# Nanobody recognition of a bacterial 2OG-Fe dioxygenase

The target was a bacterial 2OG-Fe dioxygenase.

Target sequence: MQTLRESPETSYGISFALEKIDSIVLDVFKPFFNNLPLDPYIKGNYRLRRLSRFKLSDNELIHLPHGYLYQSKDYNPVVGGVKRQFAELDEELIALYEFKKLVQEVSHYCKLKPGVEIGVHQIRTTCSPKNYGNPAPEGIHQDGADFVAIFSCDRQNIQGGGTHLYMARREKPVFTKVLYPGELLLVNDRDFFHFTTPIKPLEAGVGTRDVFVLTSPSLLVDFED

Starting nanobody, numbered sequentially along its chain: QVQLVESGGGLVQAGDSLRVSCAGSGFDFEYYVMGWFRQAPGKEREFVASIFETIFIRYADSVRGRFTISRDNAESMMYLQMNSLKPEDTAVYYCAADFNFPGDGTSEEDFEYWGQGTQVTVSS

Predicted complex (target, then binder):
């Protein structure tokens, strides 16, 4: 596996890396994924999400004012060019030691400079016997950030959901892996495209895939922008 | 250059089985969503089946339970096993492929590359 490398001029000089974060107790996050609102911008009922932005200052996590998620059409052909509004993360989740720790780990591995904005997406993808779930309905894409980190929180009754990294949209992936709970994939979003395959139930019943996706910068624009 | 070549079409009687194949070349086959579409005379081309990897499979309602899509990534081949054929299955069958996987892989617009087609004729 490639290791992170530091850029001399910026905090995003890494290629990509996969880390196992053993110091975070994942079970504390589980209740918060059960109360996510539906993503109204995606056709279907399989994607639920919240979004907030933060910065780290002297190792303190600062919750920043909310805004619209905005991506150009070059990065998101499905909903690019549209300002999207999502509910924020629960305050009880933000207050968790484990949540602060996750943001600190991403900042550390990506060598983020103090005060840079970090966007945190909390996402559940669901599937059922009759309906697959699509963690990446936009297909192979970049988010338009310097860095993207994908942290796997939980997988219940699913198969699929493998994450692929590509150096170009039309080349075979250079990395493929199902991210298991506790794994953190860190990606230079300027150098790589990413995609996560569909999910379907492993056994009868509903399946779920729970992740945090962190970006730097946050990709949020202020209200009244 | 991506190329898709169908084969195995022919004339059969209602109730028979037939297998059509699609050979892919010029691309990394295993990373593509692959699909079958068909076009009967005077009709628009319609979705039949699609497969991503080996386990994400979709069928049109009109063929579910009778047709089986599969692929062999080592040989860069996709197959459509058609059982219990009906006269209304008569059509030119097209292989389709796409590297990007937007949507659910059931619309013509989801697929960038297309083969020339193979004729399947089912007599009553």
């Amino acid at each position: 596996m490639q290791t992170l490398r530091e850029s001399p001029e910026t905090s995003y000089g890494i290629s990509f890396a996969l880390e196992k974060i053993d110091s975070i107790v994942l079970d504390v996050f589980k209740p918060f994924f059960n109360n996510l609102p539906l993503d109204p911008y995606i056709k279907g009922n399989y994607r639920l999400r919240r979004l907030s932005r933060f910065k780290l200052s002297d190792n303190e996590l600062i919750h920043l004012p909310h805004g619209y998620l905005y991506q150009s059409k070059d990065y998101n052909p499905v909903v690019g060019g549209v300002k999207r509004q999502f509910a924020e993360l629960d305050e009880e989740l933000i207050a968790l030691y484990e949540f602060k720790k996750l943001v600190q780990e991403v900042s550390h591995y990506c060598k983020l400079k103090p005060g840079v904005e970090i966007g945190v997406h909390q996402i559940r993808t669901t599937c059922s016997p009759k309906n697959y779930g699509n963690p990446a309905p936009e297909g192979i894409h970049q988010d338009g950030a310097d860095f993207v980190a994908i942290f796997s929180c939980d997988r219940q009754n699913i198969q699929g959901g493998g994450t692929h990294l590509y150096m170009a949209r039309r080349e075979k992936p250079v990395f493929t892996k199902v991210l298991y709970p506790g794994e953190l994939l860190l990606v230079n979003d300027r150098d790589f495209f990413h995609f996560t395959t569909p999910i379907k139930p492993l056994e009868a019943g509903v399946g779920t895939r729970d992740v945090f996706v962190l970006t730097s910068p946050s990709l949020l624009v202020d209200f009244e922008d | 250059q991506v190329q898709l070549v169908e084969s195995g079409g022919g004339l059969v009687q209602a109730g028979d089985s037939l297998r059509v194949s699609c050979a892919g070349s010029g691309f990394d086959f295993e990373y593509y969503v692959m699909g079958w579409f068909r076009q009967a005379p005077g009709k628009e081309r319609e979705f039949v089946a699609s497969i991503f990897e080996t386990i994400f499979i979709r069928y049109a309602d009109s063929v579910r339970g009778r047709f089986t899509i599969s692929r062999d990534n080592a040989e860069s081949m996709m197959y459509l096993q058609m059982n219990s054929l009906k006269p209304e299955d008569t059509a030119v069958y097209y292989c389709a492929a796409d590297f990007n996987f937007p949507g659910d892989g059931t619309s013509e617009e989801d697929f960038e590359y297309w083969g020339q087609g193979t004729q399947v004729t089912v007599s009553s």

All structures and binding outcomes here were predicted from models of the target–binder complex, not measured.

## The Phe195–Pro198 surface and its neighbours

The first design combined I57T in CDR2 with F101Y and P102R in CDR3. Ile57 had made a backbone hydrogen bond to the target's Tyr132, Phe101 had rested on its Phe195 and Pro198, and Pro102 had grazed its Pro137 and Gly139. The combination ranked better and became the current lead. Thr57 and Tyr101 preserved the old contacts, and Arg102 touched only lightly. Elsewhere, the binder's Asn100 packed against the target's Ile140 and its Gly103 gained a backbone hydrogen bond to Asn134, while Tyr113 lost its bond to the target's Arg170. This comparison alone could not apportion the credit.

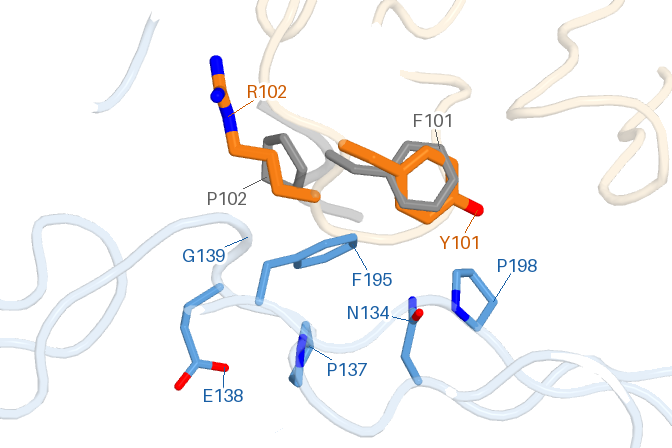
F101Y and P102R near the target's Pro137–Gly139, Phe195 and Pro198, with old side chains gray, new ones orange and target residues blue. In every panel, a dashed line is a polar contact in that particular model; some don't hold up in repeat predictions, and the text doesn't count them.

Y101V replaced the ring lying on the target's Phe195 and Pro198. The design was predicted to bind worse. Valine kept Phe195 and gained a backbone hydrogen bond with the target's Gly139, but lost Pro198, and the recent gains at the binder's Asn100 and Gly103 disappeared. A short, branched side chain probably covered this nonpolar surface less well.

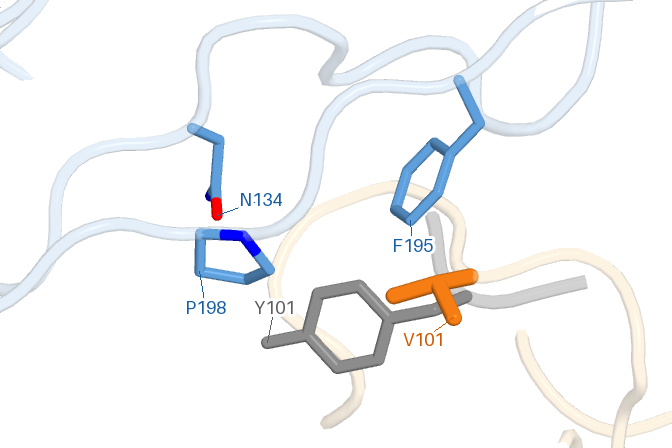
Y101V beside the target's Asn134, Phe195 and Pro198.

## CDR2 and the Arg170 contact

F56L, R58I and F99N came together. In CDR2, Phe56 had packed against the target's Tyr132, Pro198, Ile199 and Lys200, and Arg58 against Tyr132; CDR3's Phe99 had touched Ile140, Tyr166 and Arg169–Glu171. The design ranked far worse, and no reliable binding geometry emerged. Removing two well-packed rings was a plausible cause, though no single mutation could be blamed.

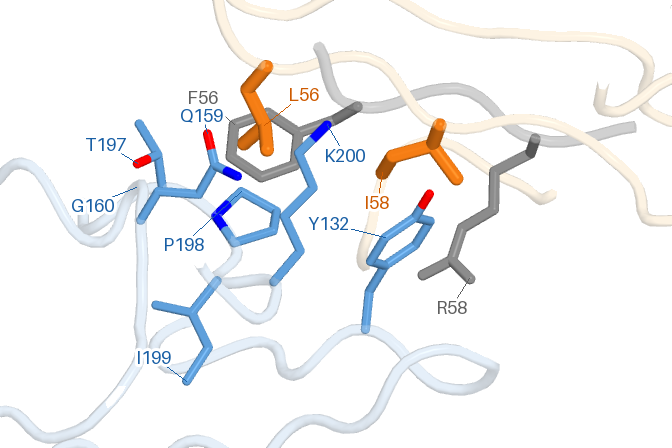
F56L and R58I near the target's Tyr132 and Thr197–Lys200.

In CDR3, E112D shortened the glutamate that formed a salt bridge with the target's Arg170. The mutation was predicted to be tolerated, and the current lead stayed. Aspartate only brushed the arginine, suggesting that the intact bridge contributed little.

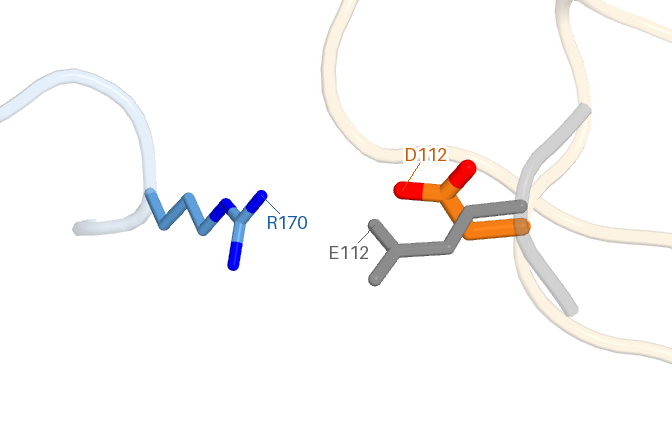
E112D opposite the target's Arg170.

R58T changed the arginine lying against the target's Tyr132. The ranking hardly moved, so Arg58 was retained. Threonine made only glancing contact, which implied that arginine's packing had been worth little.

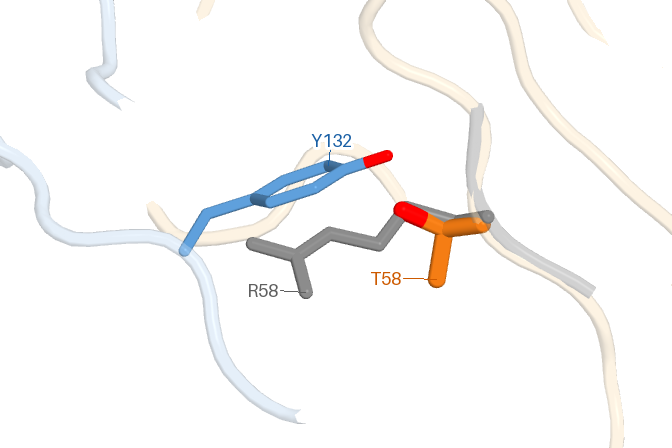
R58T beside the target's Tyr132.

F52W enlarged the CDR2 ring that sat on the target's Phe195, Thr197 and Pro198. It was predicted to be severely damaging. Tryptophan held only Pro198, probably because its larger ring system could not settle into the space that suited phenylalanine.

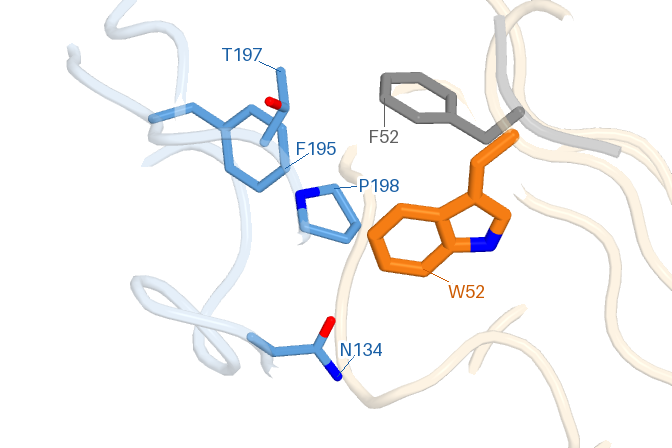
F52W with the target's Phe195, Thr197 and Pro198.

## The centre of CDR3

N100D put a charge on the binder residue that packed against the target's Ile140 and hydrogen-bonded to its backbone. The design ranked level with the current lead and was not kept. Aspartate preserved both contacts, adding packing on the target's Gly139 and a salt bridge to its Arg169. However, the binder's Arg102 now lay near Arg169, and repulsion between them may have offset the gain.

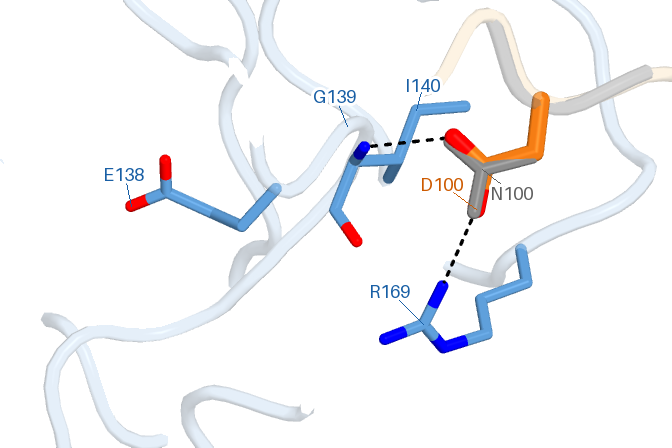
N100D among the target's Glu138–Ile140 and Arg169.

Another design joined F52N, F99Y and R102Y. Phe52 had covered the target's Phe195, Thr197 and Pro198, Phe99 had met its Ile140, Tyr166 and Arg169–Glu171, and Arg102 had skimmed its Pro137–Gly139. The result was greatly inferior by the score, and the binder could not be placed with confidence. Given the tryptophan result, position 52 was a natural suspect, but the mutations were not separated.

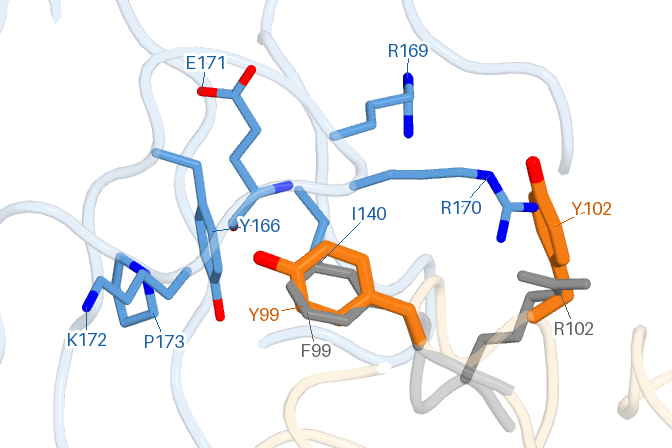
F99Y and R102Y, overlaid on the earlier design's pose, near the target's Ile140, Tyr166 and Arg169–Pro173.

Y101F removed the hydroxyl from the binder's ring on the target's Phe195 and Pro198. This reversion ranked worse. Phenylalanine kept both contacts, although the neighbouring Asn100 no longer packed on the target's Ile140. Tyrosine therefore probably contributed to the first design's gain, perhaps by positioning the loop, since no direct hydroxyl bond explained its advantage.

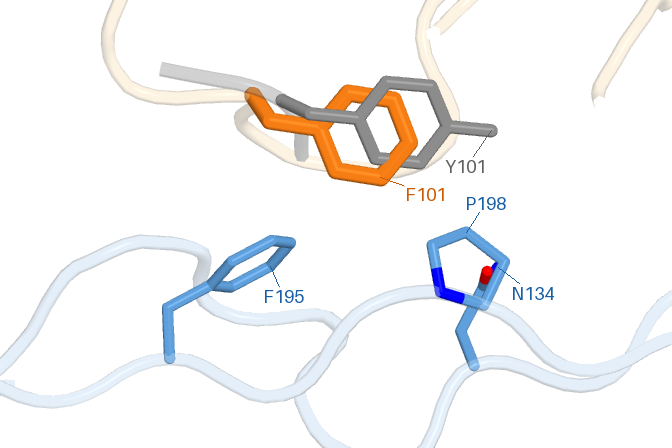
Y101F against the target's Asn134, Phe195 and Pro198.

## The Arg169–Lys172 loop

In CDR1, D28P replaced an aspartate that had scarcely reached the target's Lys172. The mutation was predicted to be advantageous and entered the current lead. Proline packed on both Glu171 and Lys172. The binder's Asn100 also gained contact with the target's Gly139, while its Phe99 drew away from Tyr166 and Glu171. Proline may have stiffened CDR1 while offering a nonpolar face to the hydrocarbon portions of the two charged side chains.

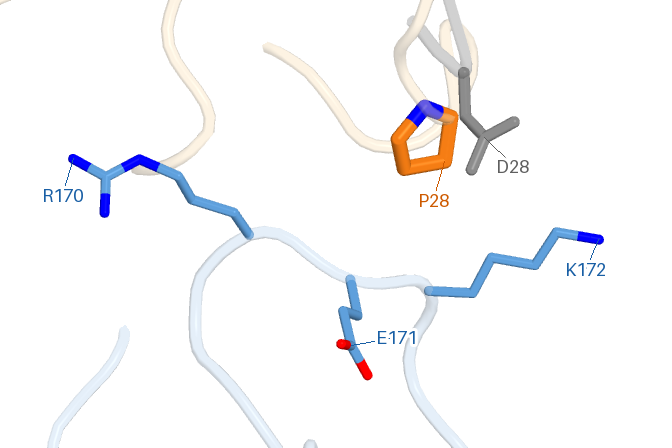
D28P beside the target's Arg170, Glu171 and Lys172.

F99G deleted the CDR3 side chain now resting on the target's Arg169 and Arg170. Predicted binding was essentially unchanged, and phenylalanine stayed. Glycine made only faint contacts, but the binder's Tyr32 packed on the target's Arg170 and its Phe56 on Gly160, while Phe52 lost the target's Phe195. The interface apparently adjusted enough to make the ring dispensable.

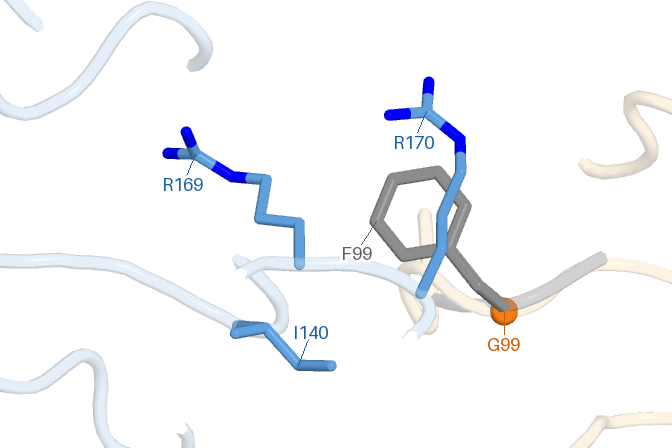
G99 replacing phenylalanine (F99G) near the target's Ile140, Arg169 and Arg170.

## Tyr132 and the CDR3 contacts

R58Y exchanged the CDR2 arginine packed on the target's Tyr132. The design was superior by the score and became the current lead. Tyr58 retained that partner, although the binder's Gly103 lost backbone hydrogen bonds to the target's Asn134 and Pro137. Ring-against-ring packing plausibly offered more than either flexible arginine or small threonine had.

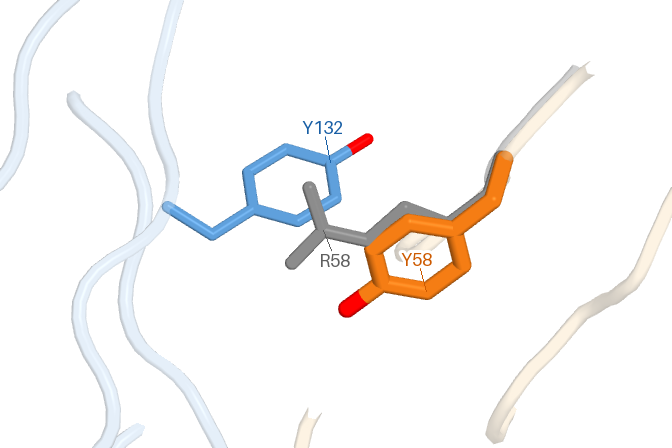
R58Y against the target's Tyr132.

Y101N put a small amide in place of the binder's ring on the target's Phe195 and Pro198. It was predicted to bind worse. Like valine, asparagine kept Phe195 but lost Pro198. The binder's Gly103 regained its backbone bonds, while its Tyr31 and Phe99 lost the target's His164 and Arg169, respectively. The recovered bonds apparently could not make up for the reduced packing.

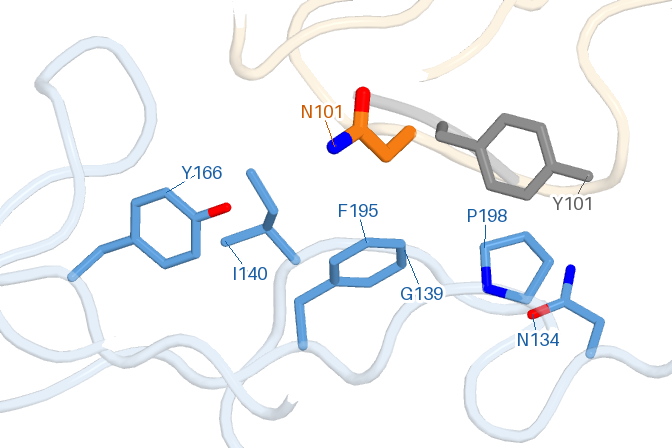
Y101N near the target's Gly139, Ile140, Phe195 and Pro198.

In CDR2, T57Y altered the residue that made a backbone hydrogen bond to the target's Tyr132. It was predicted to be tolerated, without displacing the current lead. The bond persisted, as it had with isoleucine and threonine, suggesting that side-chain identity mattered little here.

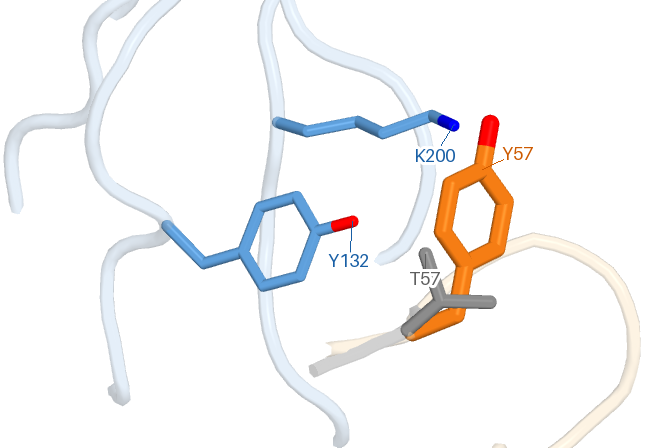
T57Y near the target's Tyr132 and Lys200.

Y32F in CDR1 was combined with R102L and E112Q in CDR3. Tyr32 had packed on the target's Arg170 and hydrogen-bonded to its backbone, Arg102 had packed on its Glu138, and Glu112 had formed the salt bridge to Arg170. The design ranked much worse. Phe32 had no stable target contact and Gln112 merely brushed Arg170, while Leu102 still touched Glu138. The binder's Pro28 and Tyr31 also lost the target's Glu171 and His164, respectively. Because E112D had been tolerated, the missing Tyr32 hydroxyl or Arg102 charge seemed likelier causes, but neither was isolated.

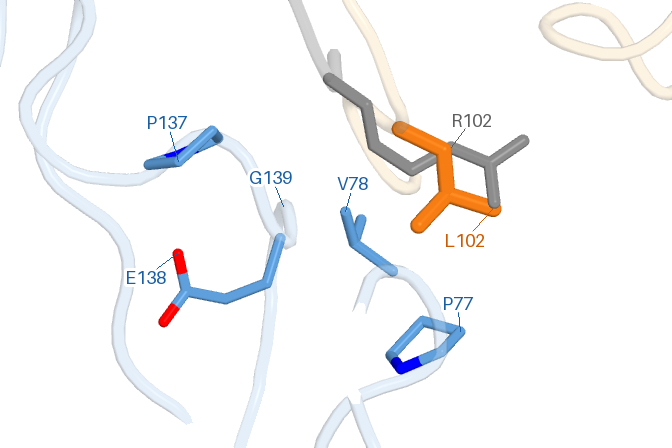
R102L near the target's Pro77, Val78 and Pro137–Gly139.

## What the target asks of a binder

The best design carried D28P, I57T, R58Y, F101Y and P102R. It ranked far better than the starting nanobody, and its interface was modelled with confidence.

Final sequence: QVQLVESGGGLVQAGDSLRVSCAGSGFPFEYYVMGWFRQAPGKEREFVASIFETIFTYYADSVRGRFTISRDNAESMMYLQMNSLKPEDTAVYYCAADFNYRGDGTSEEDFEYWGQGTQVTVSS

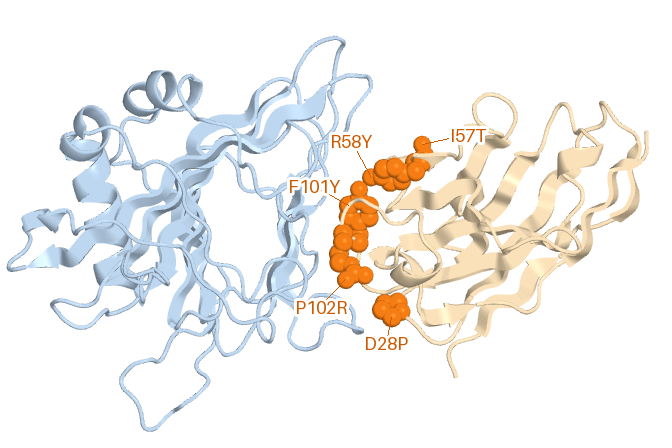
The final complex, with the target pale blue, the binder pale orange and side chains differing from the start as orange spheres.

The predictions favored well-fitted aromatic rings on the target's Phe195–Pro198 surface: phenylalanine at binder position 52 and tyrosine at 101. They also favored Tyr58 against the target's Tyr132 and Pro28 against its Glu171 and Lys172.

Other binder contacts looked worth preserving, though none was tested alone: Phe56 between the target's Tyr132 and Pro198–Lys200, Ile55 at Gln159 and Lys200, Tyr31 at His164, Lys172 and Pro173, Tyr32 at Arg170, and Arg102 at Glu138. Binder positions 57, 99, 100 and 112 each accepted a substitution with little predicted effect.

The predictions argued against tryptophan at 52, against valine, asparagine or even phenylalanine at 101, and against combinations that stripped several established contacts at once. They favored close packing more consistently than extra hydrogen bonds or salt bridges.